Antibody Fv design against a DUF2922 domain-containing protein

Target, a DUF2922 domain-containing protein: MPTTKTLRLTFVTSDNKKASINVPEAAGDLEEVQVRDAMDKIANANVFERKGVDLYTKAQSAQYIERTTTSVFNDSKSM

Starting Fv, numbered sequentially along each chain: VH: EVQLVESGGGLVKPGGSLKLSCTASGFTFSSYGMSWVRQTPEKRLEWVAFISSDGSSTYYPDTVKGRFTISRDNAENTLYLQMSSLKSEDTAIYYCARGDFRTMDYWGLGTTLTVSS VL: DIQMTQSPSSLSASLGGRVTITCKASQDVSVFLAWYQHKPGKGPRLLIHYAVVLYPGIPSRFSGSGSGRDYSFSISNLEPEDVATYYCLQAFNLYSFGAGTKLELK

The two are predicted to dock like this:
Amino acid sequence: MPTTKTLRLTFVTSDNKKASINVPEAAGDLEEVQVRDAMDKIANANVFERKGVDLYTKAQSAQYIERTTTSVFNDSKSM
Amino acid sequence: EVQLVESGGGLVKPGGSLKLSCTASGFTFSSYGMSWVRQTPEKRLEWVAFISSDGSSTYYPDTVKGRFTISRDNAENTLYLQMSSLKSEDTAIYYCARGDFRTMDYWGLGTTLTVSS
Amino acid sequence: DIQMTQSPSSLSASLGGRVTITCKASQDVSVFLAWYQHKPGKGPRLLIHYAVVLYPGIPSRFSGSGSGRDYSFSISNLEPEDVATYYCLQAFNLYSFGAGTKLELK
């Protein structure tokens, strides 16, 4: 059963919207303090912008996203 | 005073097996993911295995997948790397590294594996 | 797999000088770019993580910059202790190191 785990880091932008970094292949047992520390460092560095908007100004949330694909039908390569 | 001490390296013939150990001290071992990274004779650094803090997730590059197994014993503060079907290109210094969130911040001094006929 | 192209492979510089090393990733690695110093007989030493953030205890004469796929690392006021090999690391999708840059003093 294929399951992928992504850690989504969500920040507040300089125009008060949301921007996320999706980190693939994340360990599922990171603690809040480790994730907050990383996000605070990224925000304090403030090195990313797009179209005049700073993307990562303040950490807002982090969440794990798991996707499970369950096949109902697949004829590819079996032929 | 984080300390990581690798052991178990040696001389092995091609096709052989060897198990490396890394003993951790100075931090709460069970709270950190861990990696093995090797330095080849050509001075390249290659990541070879990762294990999450509770052992539930492991990752390997294709070069060692199926031949290497990373494991940990959190009660003994010890990280392991079981290597089998060893090849001459596995010759390297093997480092144990503490993995914070996408950061390998403390490393041991390494243990040397030589695979030679 | 994300490939890191590090250049130059070696360089020689004067005491007190400044050097710059670059790494180019085969795809966007966001902020997850680190720089390591490695000396023979020791483990690698983390200098910079998240592209630009100095690791605690590292002198401010080390610096990092860049975004997307293009990253730079600089050492100013070179000291004899800076003789080492330097590596970049992408840590966005698992881990890939650059080939290394051997720094020597003239």
């Amino acid at each position: 059963m294929p399951t992928t785990k992504t850690l989504r880091l969500t920040f507040v932008t300089s125009d008060n919207k949301k921007a996320s970094i999706n980190v693939p292949e994340a360990a599922g047992d990171l603690e809040e303090v480790q994730v907050r520390d990383a996000m605070d460092k990224i925000a304090n560095a403030n090195v990313f912008e797009r179209k005049g908007v700073d993307l990562y100004t303040k950490a807002q949330s982090a969440q794990y996203i798991e996707r499970t694909t369950t096949s109902v039908f697949n004829d590819s390569k079996s032929m | 005073e984080v300390q990581l001490v690798e052991s178990g390296g040696g001389l092995v013939k091609p096709g052989g097996s060897l198990k490396l150990s890394c003993t951790a001290s100075g931090f709460t071992f069970s709270s950190y993911g861990m990696s093995w990274v090797r330095q080849t004779p050509e001075k390249r650094l290659e990541w070879v295995a990762f294990i999450s803090s509770d052992g539930s997730s492991t990752y390997y590059p294709d070069t060692v997948k199926g031949r290497f197994t990373i494991s940990r014993d959190n009660a003994e503060n010890t990280l392991y790397l079981q290597m089998s079907s060893l090849k001459s290109e596995d010759t390297a210094i093997y480092y144990c590294a503490r993995g914070d969130f996408r950061t390998m911040d403390y490393w041991g001094l390494g243990t040397t594996l030589t695979v030679s006929s | 797999d994300i490939q890191m192209t590090q250049s130059p492979s070696s360089l020689s510089a004067s005491l007190g000088g400044r050097v710059t090393i670059t790494c180019k990733a085969s795809q966007d690695v966001s902020v997850f770019l680190a720089w390591y110093q490695h000396k023979p007989g020791k483990g690698p030493r983390l200098l910079i993580h998240y592209a630009v953030v100095l690791y605690p205890g590292i002198p401010s004469r080390f610096s990092g910059s860049g975004s997307g796929r293009d990253y730079s690392f600089s050492i100013s006021n070179l000291e004899p202790e800076d003789v080492a090999t330097y590596y970049c690391l992408q840590a966005f999708n698992l881990y890939s190191f650059g080939a290394g840059t051997k720094l020597e003093l003239k």

All structures and outcomes described here were computed, by predicting each complex and assessing its interface, and none was measured.

1. VH S31→G removed a CDR-H1 side chain from a residue whose backbone hydrogen-bonded to target Q34. The mutation was predicted to be harmless, and the starting design remained the reference, the best design so far. Glycine kept the bond, which evidently did not need the serine side chain.

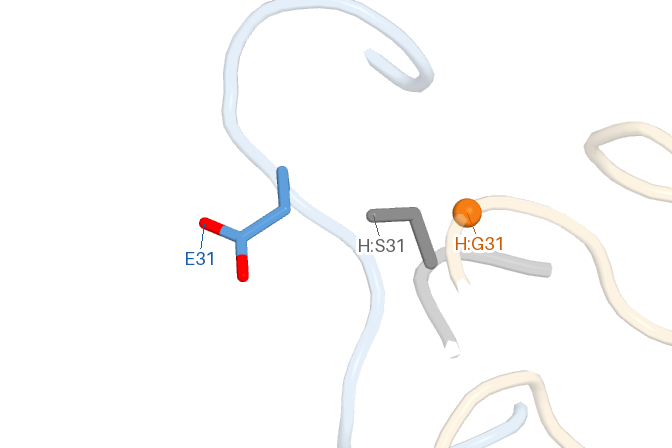
VH S31→G near target E31, with the old side chain in gray, the new residue in orange and the target in blue. Each close-up shows one of several predicted models, with close polar atoms joined by dashes; the text follows the consensus of the predictions, so the two can differ.

2. VH D100→G removed a CDR-H3 aspartate that hydrogen-bonded to target Q34. Predicted binding was about the same, and the mutation was not kept. Glycine only grazed Q34. VH F50 and Y59 gained contacts with target G28 and A27, while VH D54 lost its bond and packing with target D29. The bond from D100 appeared dispensable.

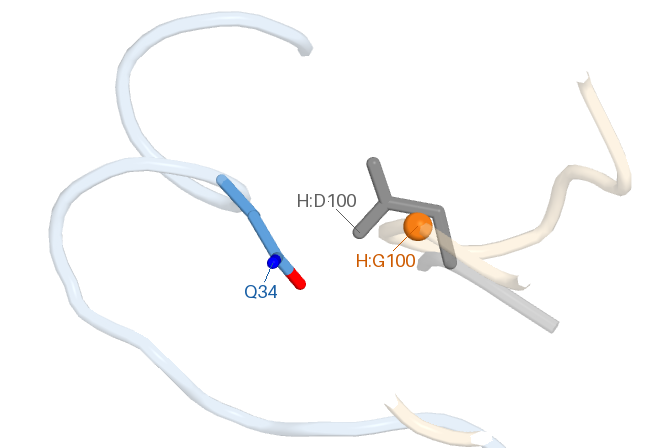
VH D100→G beside target Q34.

3. VH S52→N + VL V31→I + VL V53→I enlarged three residues. In CDR-H2, S52 brushed target A27 and D29; in CDR-L1, V31 lay against target I42 and F48; in CDR-L2, V53 met target K41. The variant was predicted to bind about as well as the reference, which stood. I31 added target I21, and I53 shifted to target I42 and A45. N52 made little contact, and VH S53 and D54 each lost a bond to D29, possibly offsetting the added hydrophobic packing.

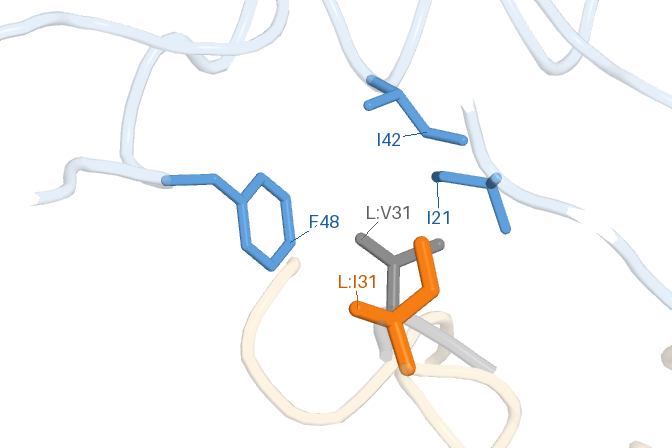
VL V31→I among target I21, I42 and F48.

4. VH D100→E lengthened the CDR-H3 acid that bonded to target Q34. This was predicted to be neutral and was not carried forward. Glutamate formed a salt bridge with target K41, which also gained contact with VL H49, but it lay close to target D37. Attraction and repulsion may have cancelled.

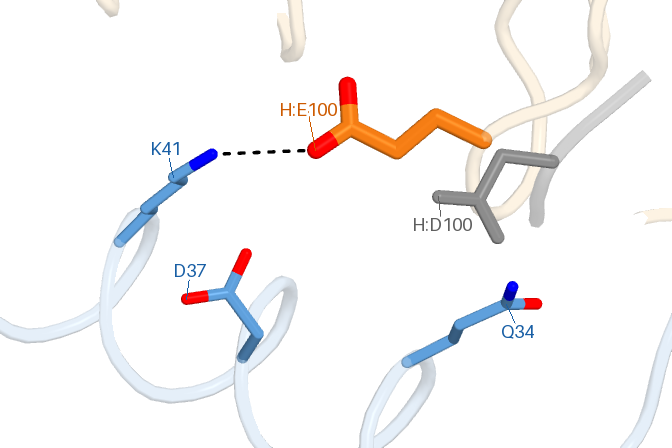
VH D100→E with target Q34, D37 and K41.

5. VH D54→E + VL S30→I + VL F32→A altered CDR-H2 and CDR-L1. D54 rested against target D29 and made a backbone hydrogen bond to it despite their like charges. S30 skimmed target I21, and F32 covered target I21 and V23. The result was a far poorer predicted binder and was discarded. It could not be placed reliably on the target. Stripping an aromatic ring from a hydrophobic strand is a plausible cause, though the three mutations were not separated.

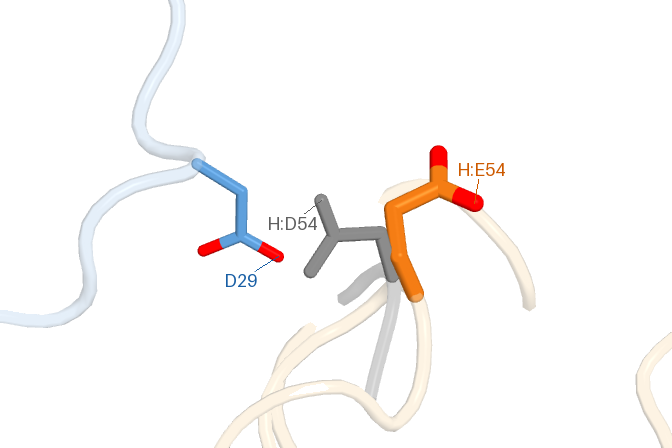
VH D54→E and target D29.

6. VH S31→R + VH D100→S + VL N93→V replaced both hydrogen-bond partners of target Q34 and a CDR-L3 residue lying against target P24. Predicted binding hardly moved, so the reference stayed. R31 kept the backbone bond, S100 had no stable contact, and V93 scarcely reached P24. None of the original side chains seemed essential.

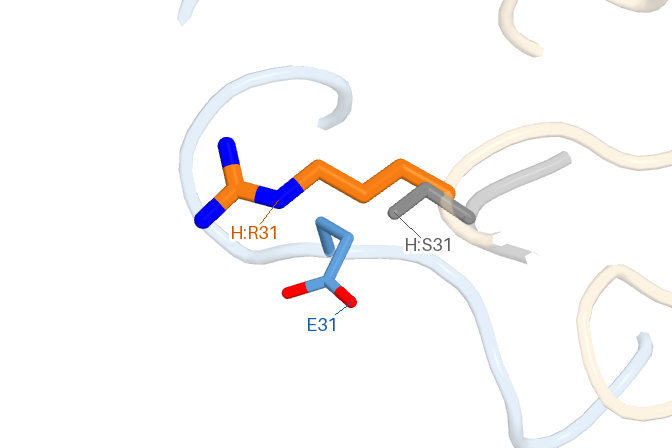
VH S31→R near target E31.

7. VH S31→D + VH S52→P + VH R102→F changed all three VH loops. S31 bonded to target Q34, and S52 lightly touched target A27 and D29. In CDR-H3, R102 leaned on target V23 and hydrogen-bonded to the backbone of P24 and E25. The set was predicted to diminish binding greatly and was dropped. D31 kept its backbone bond, P52 met target G28, and F102 contacted target L7, V23 and L30. However, the arginine's bonds disappeared, as did those from VH S53 and D54 to D29. The new packing probably could not repay these combined polar losses.

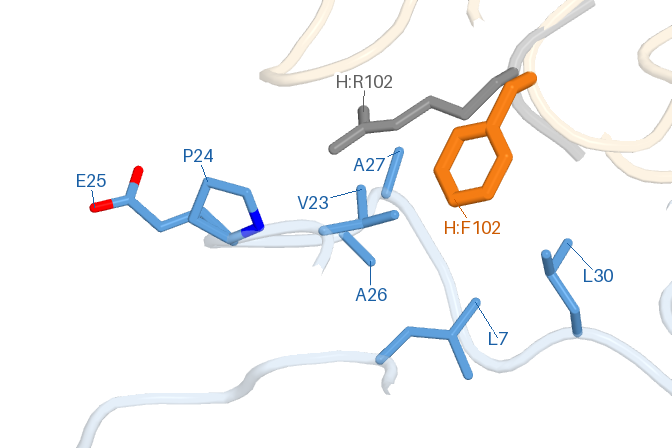
VH R102→F with target L7, L30 and the stretch from V23 to A27.

8. VH F50→Y + VH D100→Q + VL S30→G changed a CDR-H2 ring resting on target A27, the aspartate bonded to target Q34, and a serine at the edge of target I21. Together they were predicted to be harmless, but were not adopted. Y50 still met A27, suggesting room for a hydroxyl, while Q100 and G30 made little or no contact. VL H49 gained target K41, and VL V31 lost target I42.

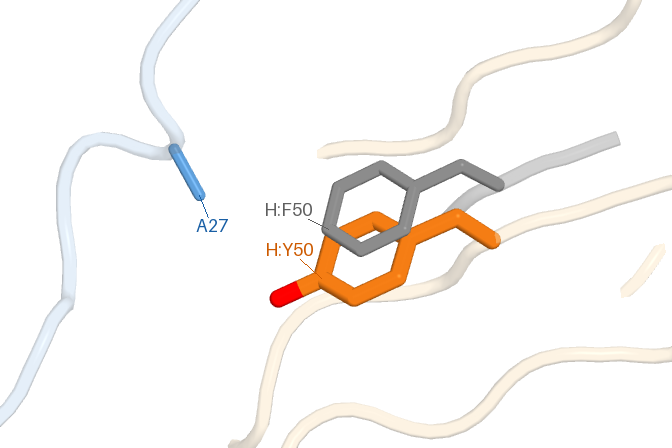
VH F50→Y beside target A27.

9. VH D54→N + VL S30→D + VL Y50→H neutralized the acid beside target D29, put a charge near target I21, and replaced a CDR-L2 tyrosine lying across target A38, K41 and I42. The variant was predicted to bind far worse and was set aside. No dependable binding arrangement emerged. A smaller, more polar ring on the helix or an acid beside a hydrophobic patch could each have been responsible.

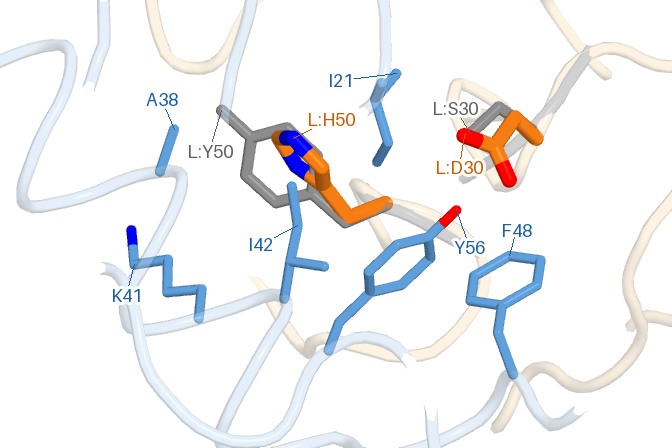
VL Y50→H and VL S30→D, laid onto the reference pose, with target I21, A38, K41, I42, F48 and Y56.

10. VH S53→D + VL S30→T + VL F92→Q replaced a CDR-H2 serine bonded twice to target D29, the serine near target I21, and a CDR-L3 ring against target N22 and P24. This was predicted to be harmful, leaving the reference unchanged. T30 packed against I21 and Q92 bonded to the N22 backbone, but D53 sat near two target acids, D29 and E31. VH R102 also lost its bonds to the target backbone, and VH D54 its bond to D29. Charge repulsion and reduced aromatic packing may both have contributed.

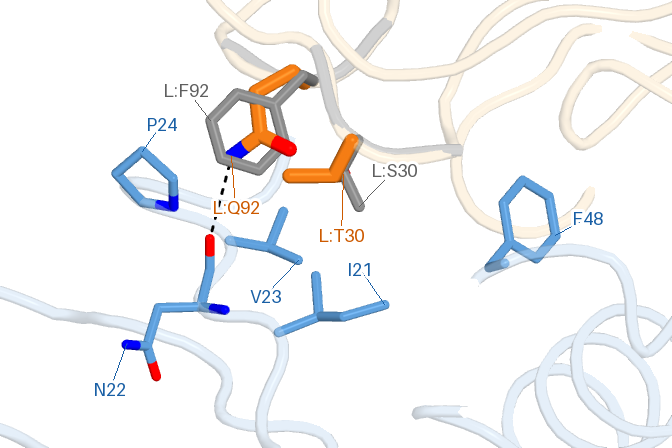
VL F92→Q and VL S30→T with target I21, N22, V23, P24 and F48.

11. VL Y50→I changed only the tyrosine spanning target A38, K41 and I42. It made a much poorer predicted binder and was rejected. The modelled complex was too uncertain to show new contacts. Hydrophobicity alone apparently could not replace tyrosine's broad ring on this helix, which also made Y50→H a stronger suspect in round 9.

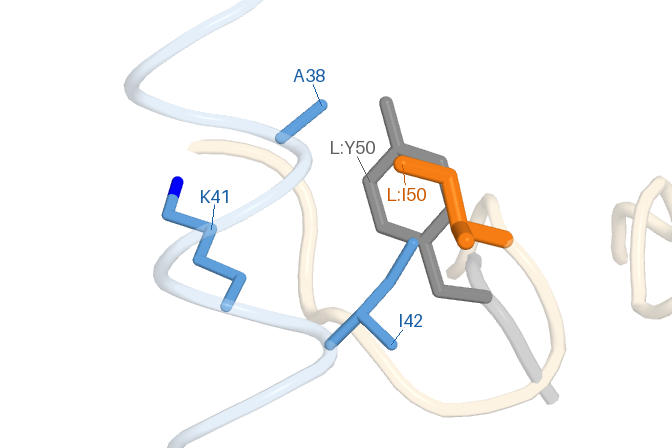
VL Y50→I with target A38, K41 and I42.

12. VH G99→N added a side chain at a CDR-H3 position with no consistent target contact. It was predicted to boost binding, and this design became the reference. N99 itself only brushed target Q34. Elsewhere, VH S57 bonded to the backbone of target G28, VH Y59 reached target A26, and VL V31 reached target Y56. The benefit was probably indirect, perhaps because replacing a flexible glycine steadied the loop.

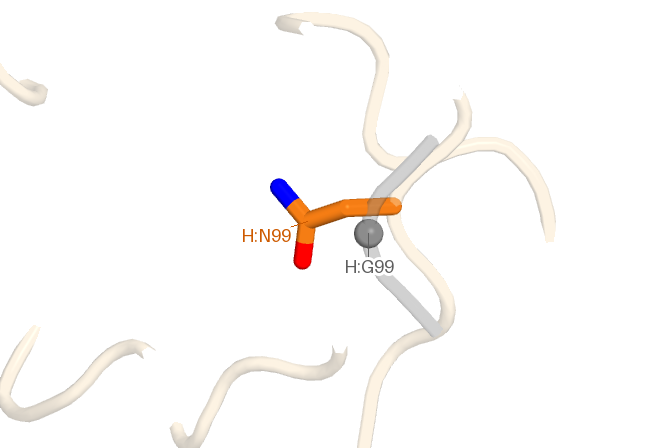
VH G99→N, with no target residue close enough to be drawn.

13. VH Y59→D removed a CDR-H2 ring that lay on target E25 and A26 and bonded to the A26 backbone. Predicted binding matched that of the new reference, and the mutation was not retained. D59 touched target A27. VH Y32, G33 and S53 gained interactions with target Q34, D29 and E31 respectively, while VH D54 lost its contacts with D29. This rearrangement may have compensated for the missing ring.

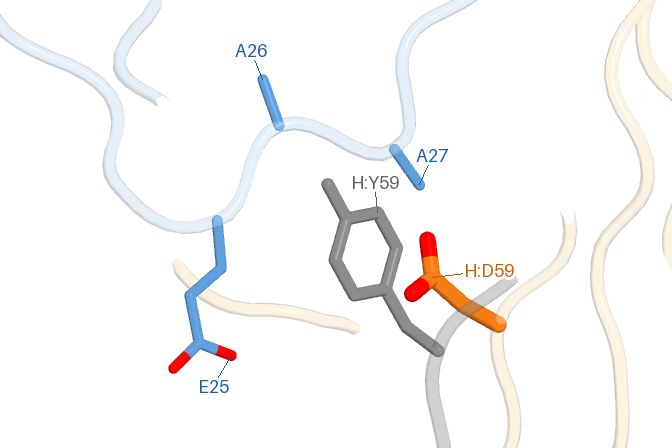
VH Y59→D beside target E25, A26 and A27.

14. VH Y32→V + VH S53→T + VL F32→H changed a CDR-H1 tyrosine grazing target Q34, the serine bonded to target D29, and the phenylalanine on target V23. The combination was predicted to be very harmful and went no further. Without a trustworthy pose, contacts could not explain the loss. As in round 5, however, VL F32 had been replaced, suggesting that the target strand favors a nonpolar ring there.

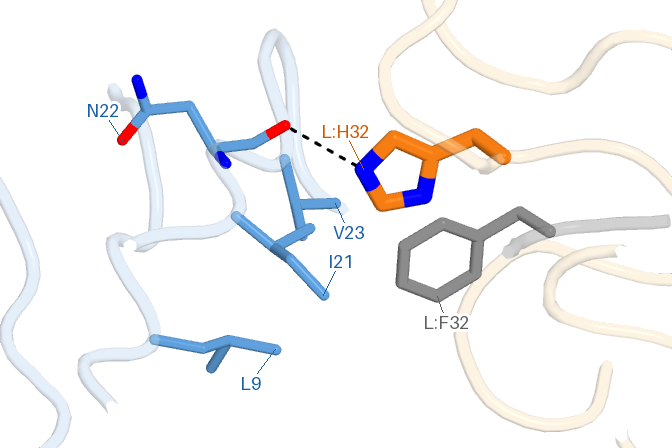
VL F32→H with target L9, I21, N22 and V23.

15. VH D54→S + VH R102→L + VL N93→Y replaced the acid next to target D29, the arginine engaging target V23 through E25, and the asparagine on target P24. The variant was an equally good predicted binder, so the reference held. S54 and VH S52 hydrogen-bonded to D29, L102 kept the V23 contact without the backbone bonds, and Y93 covered P24 and E25. VL F32 gained target I42, while VL V31, H49 and L94 lost contacts. Arginine was thus replaceable in this setting, perhaps because relieved repulsion and new packing made up for it.

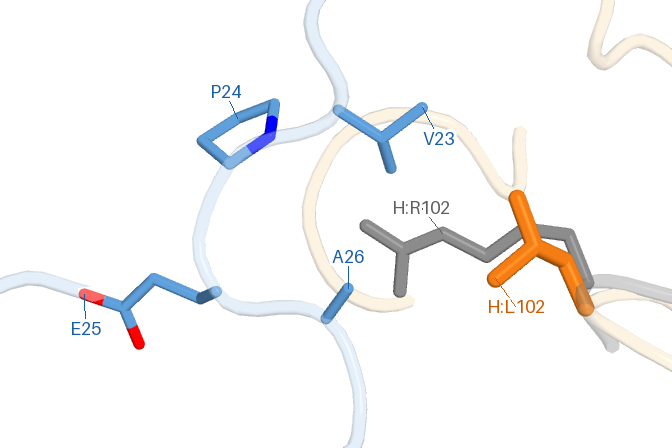
VH R102→L with target V23, P24, E25 and A26.

16. VH G33→S + VH D100→S + VL N93→Y changed a CDR-H1 glycine without lasting contact, the aspartate bonded to target Q34 and now near target D37, and the asparagine on target P24. The variant was predicted to bind better and became the reference. S33 and S100 only skimmed target G28 and Q34, while Y93 spanned P24 and E25. VH Y32 settled against Q34, VH F50 moved from target A27 to G28, and VH S53 switched its bonding from target D29 to E31. Less repulsion, broader packing and a reseated loop may all have helped. D100→S and N93→Y had each appeared in neutral sets, but no variant isolated any of the three.

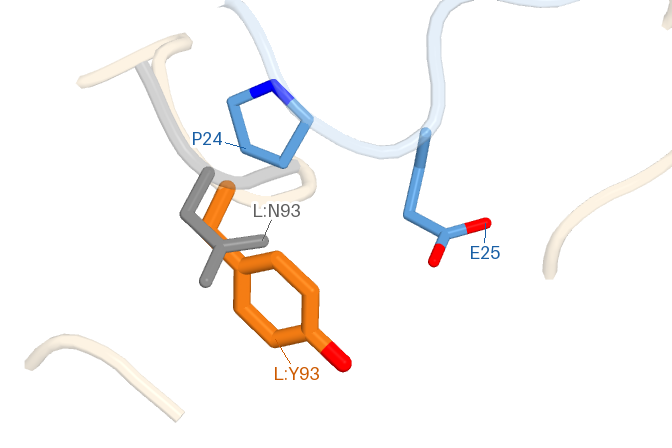
VL N93→Y beside target P24 and E25.

The best design came from round 16 and carried VH G33→S + VH G99→N + VH D100→S + VL N93→Y. It was a far better predicted binder than the starting Fv, with a confidently modelled interface.

Final Fv: VH: EVQLVESGGGLVKPGGSLKLSCTASGFTFSSYSMSWVRQTPEKRLEWVAFISSDGSSTYYPDTVKGRFTISRDNAENTLYLQMSSLKSEDTAIYYCARNSFRTMDYWGLGTTLTVSS VL: DIQMTQSPSSLSASLGGRVTITCKASQDVSVFLAWYQHKPGKGPRLLIHYAVVLYPGIPSRFSGSGSGRDYSFSISNLEPEDVATYYCLQAFYLYSFGAGTKLELK

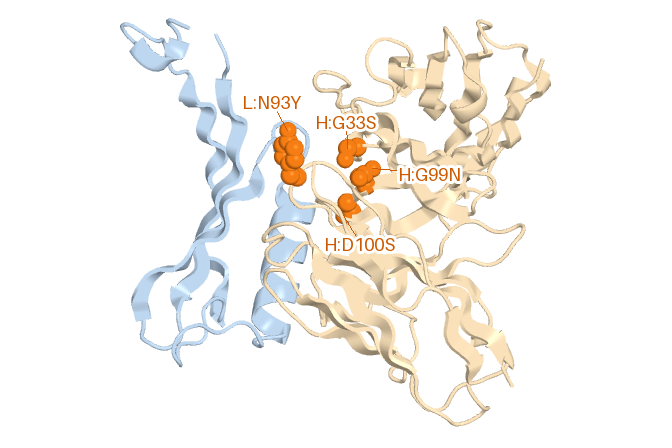
The final complex, with the target in pale blue, the binder in pale orange and side chains that differ from the start as orange spheres.

The predictions favor aromatic and hydrophobic VL residues over the target's helix and strand. The clearest case is VL Y50 on target A38, K41 and I42, where isoleucine alone greatly diminished predicted binding. VL F32 on target I21 and V23 also looks worth keeping, although it was only changed alongside other residues. VL V31 and V52 extend this nonpolar surface toward target F48, and VL F92 and Y93 cover target P24.

In VH, F101 lay against target L7, L9, V35 and A38 but was never varied. R102 bonded to the backbone of target P24 and E25 and ended with a salt bridge to target D29; leucine was tolerated there in one combination, whereas phenylalanine belonged to a far poorer predicted binder. The models favor a small neutral hydrogen-bond donor at VH 53 and asparagine over glycine at VH 99, while VH 31 and 100 accept varied side chains. They argue against removing the rings at VL 32 and 50 and, less certainly, against adding negative charge near target D29 and E31.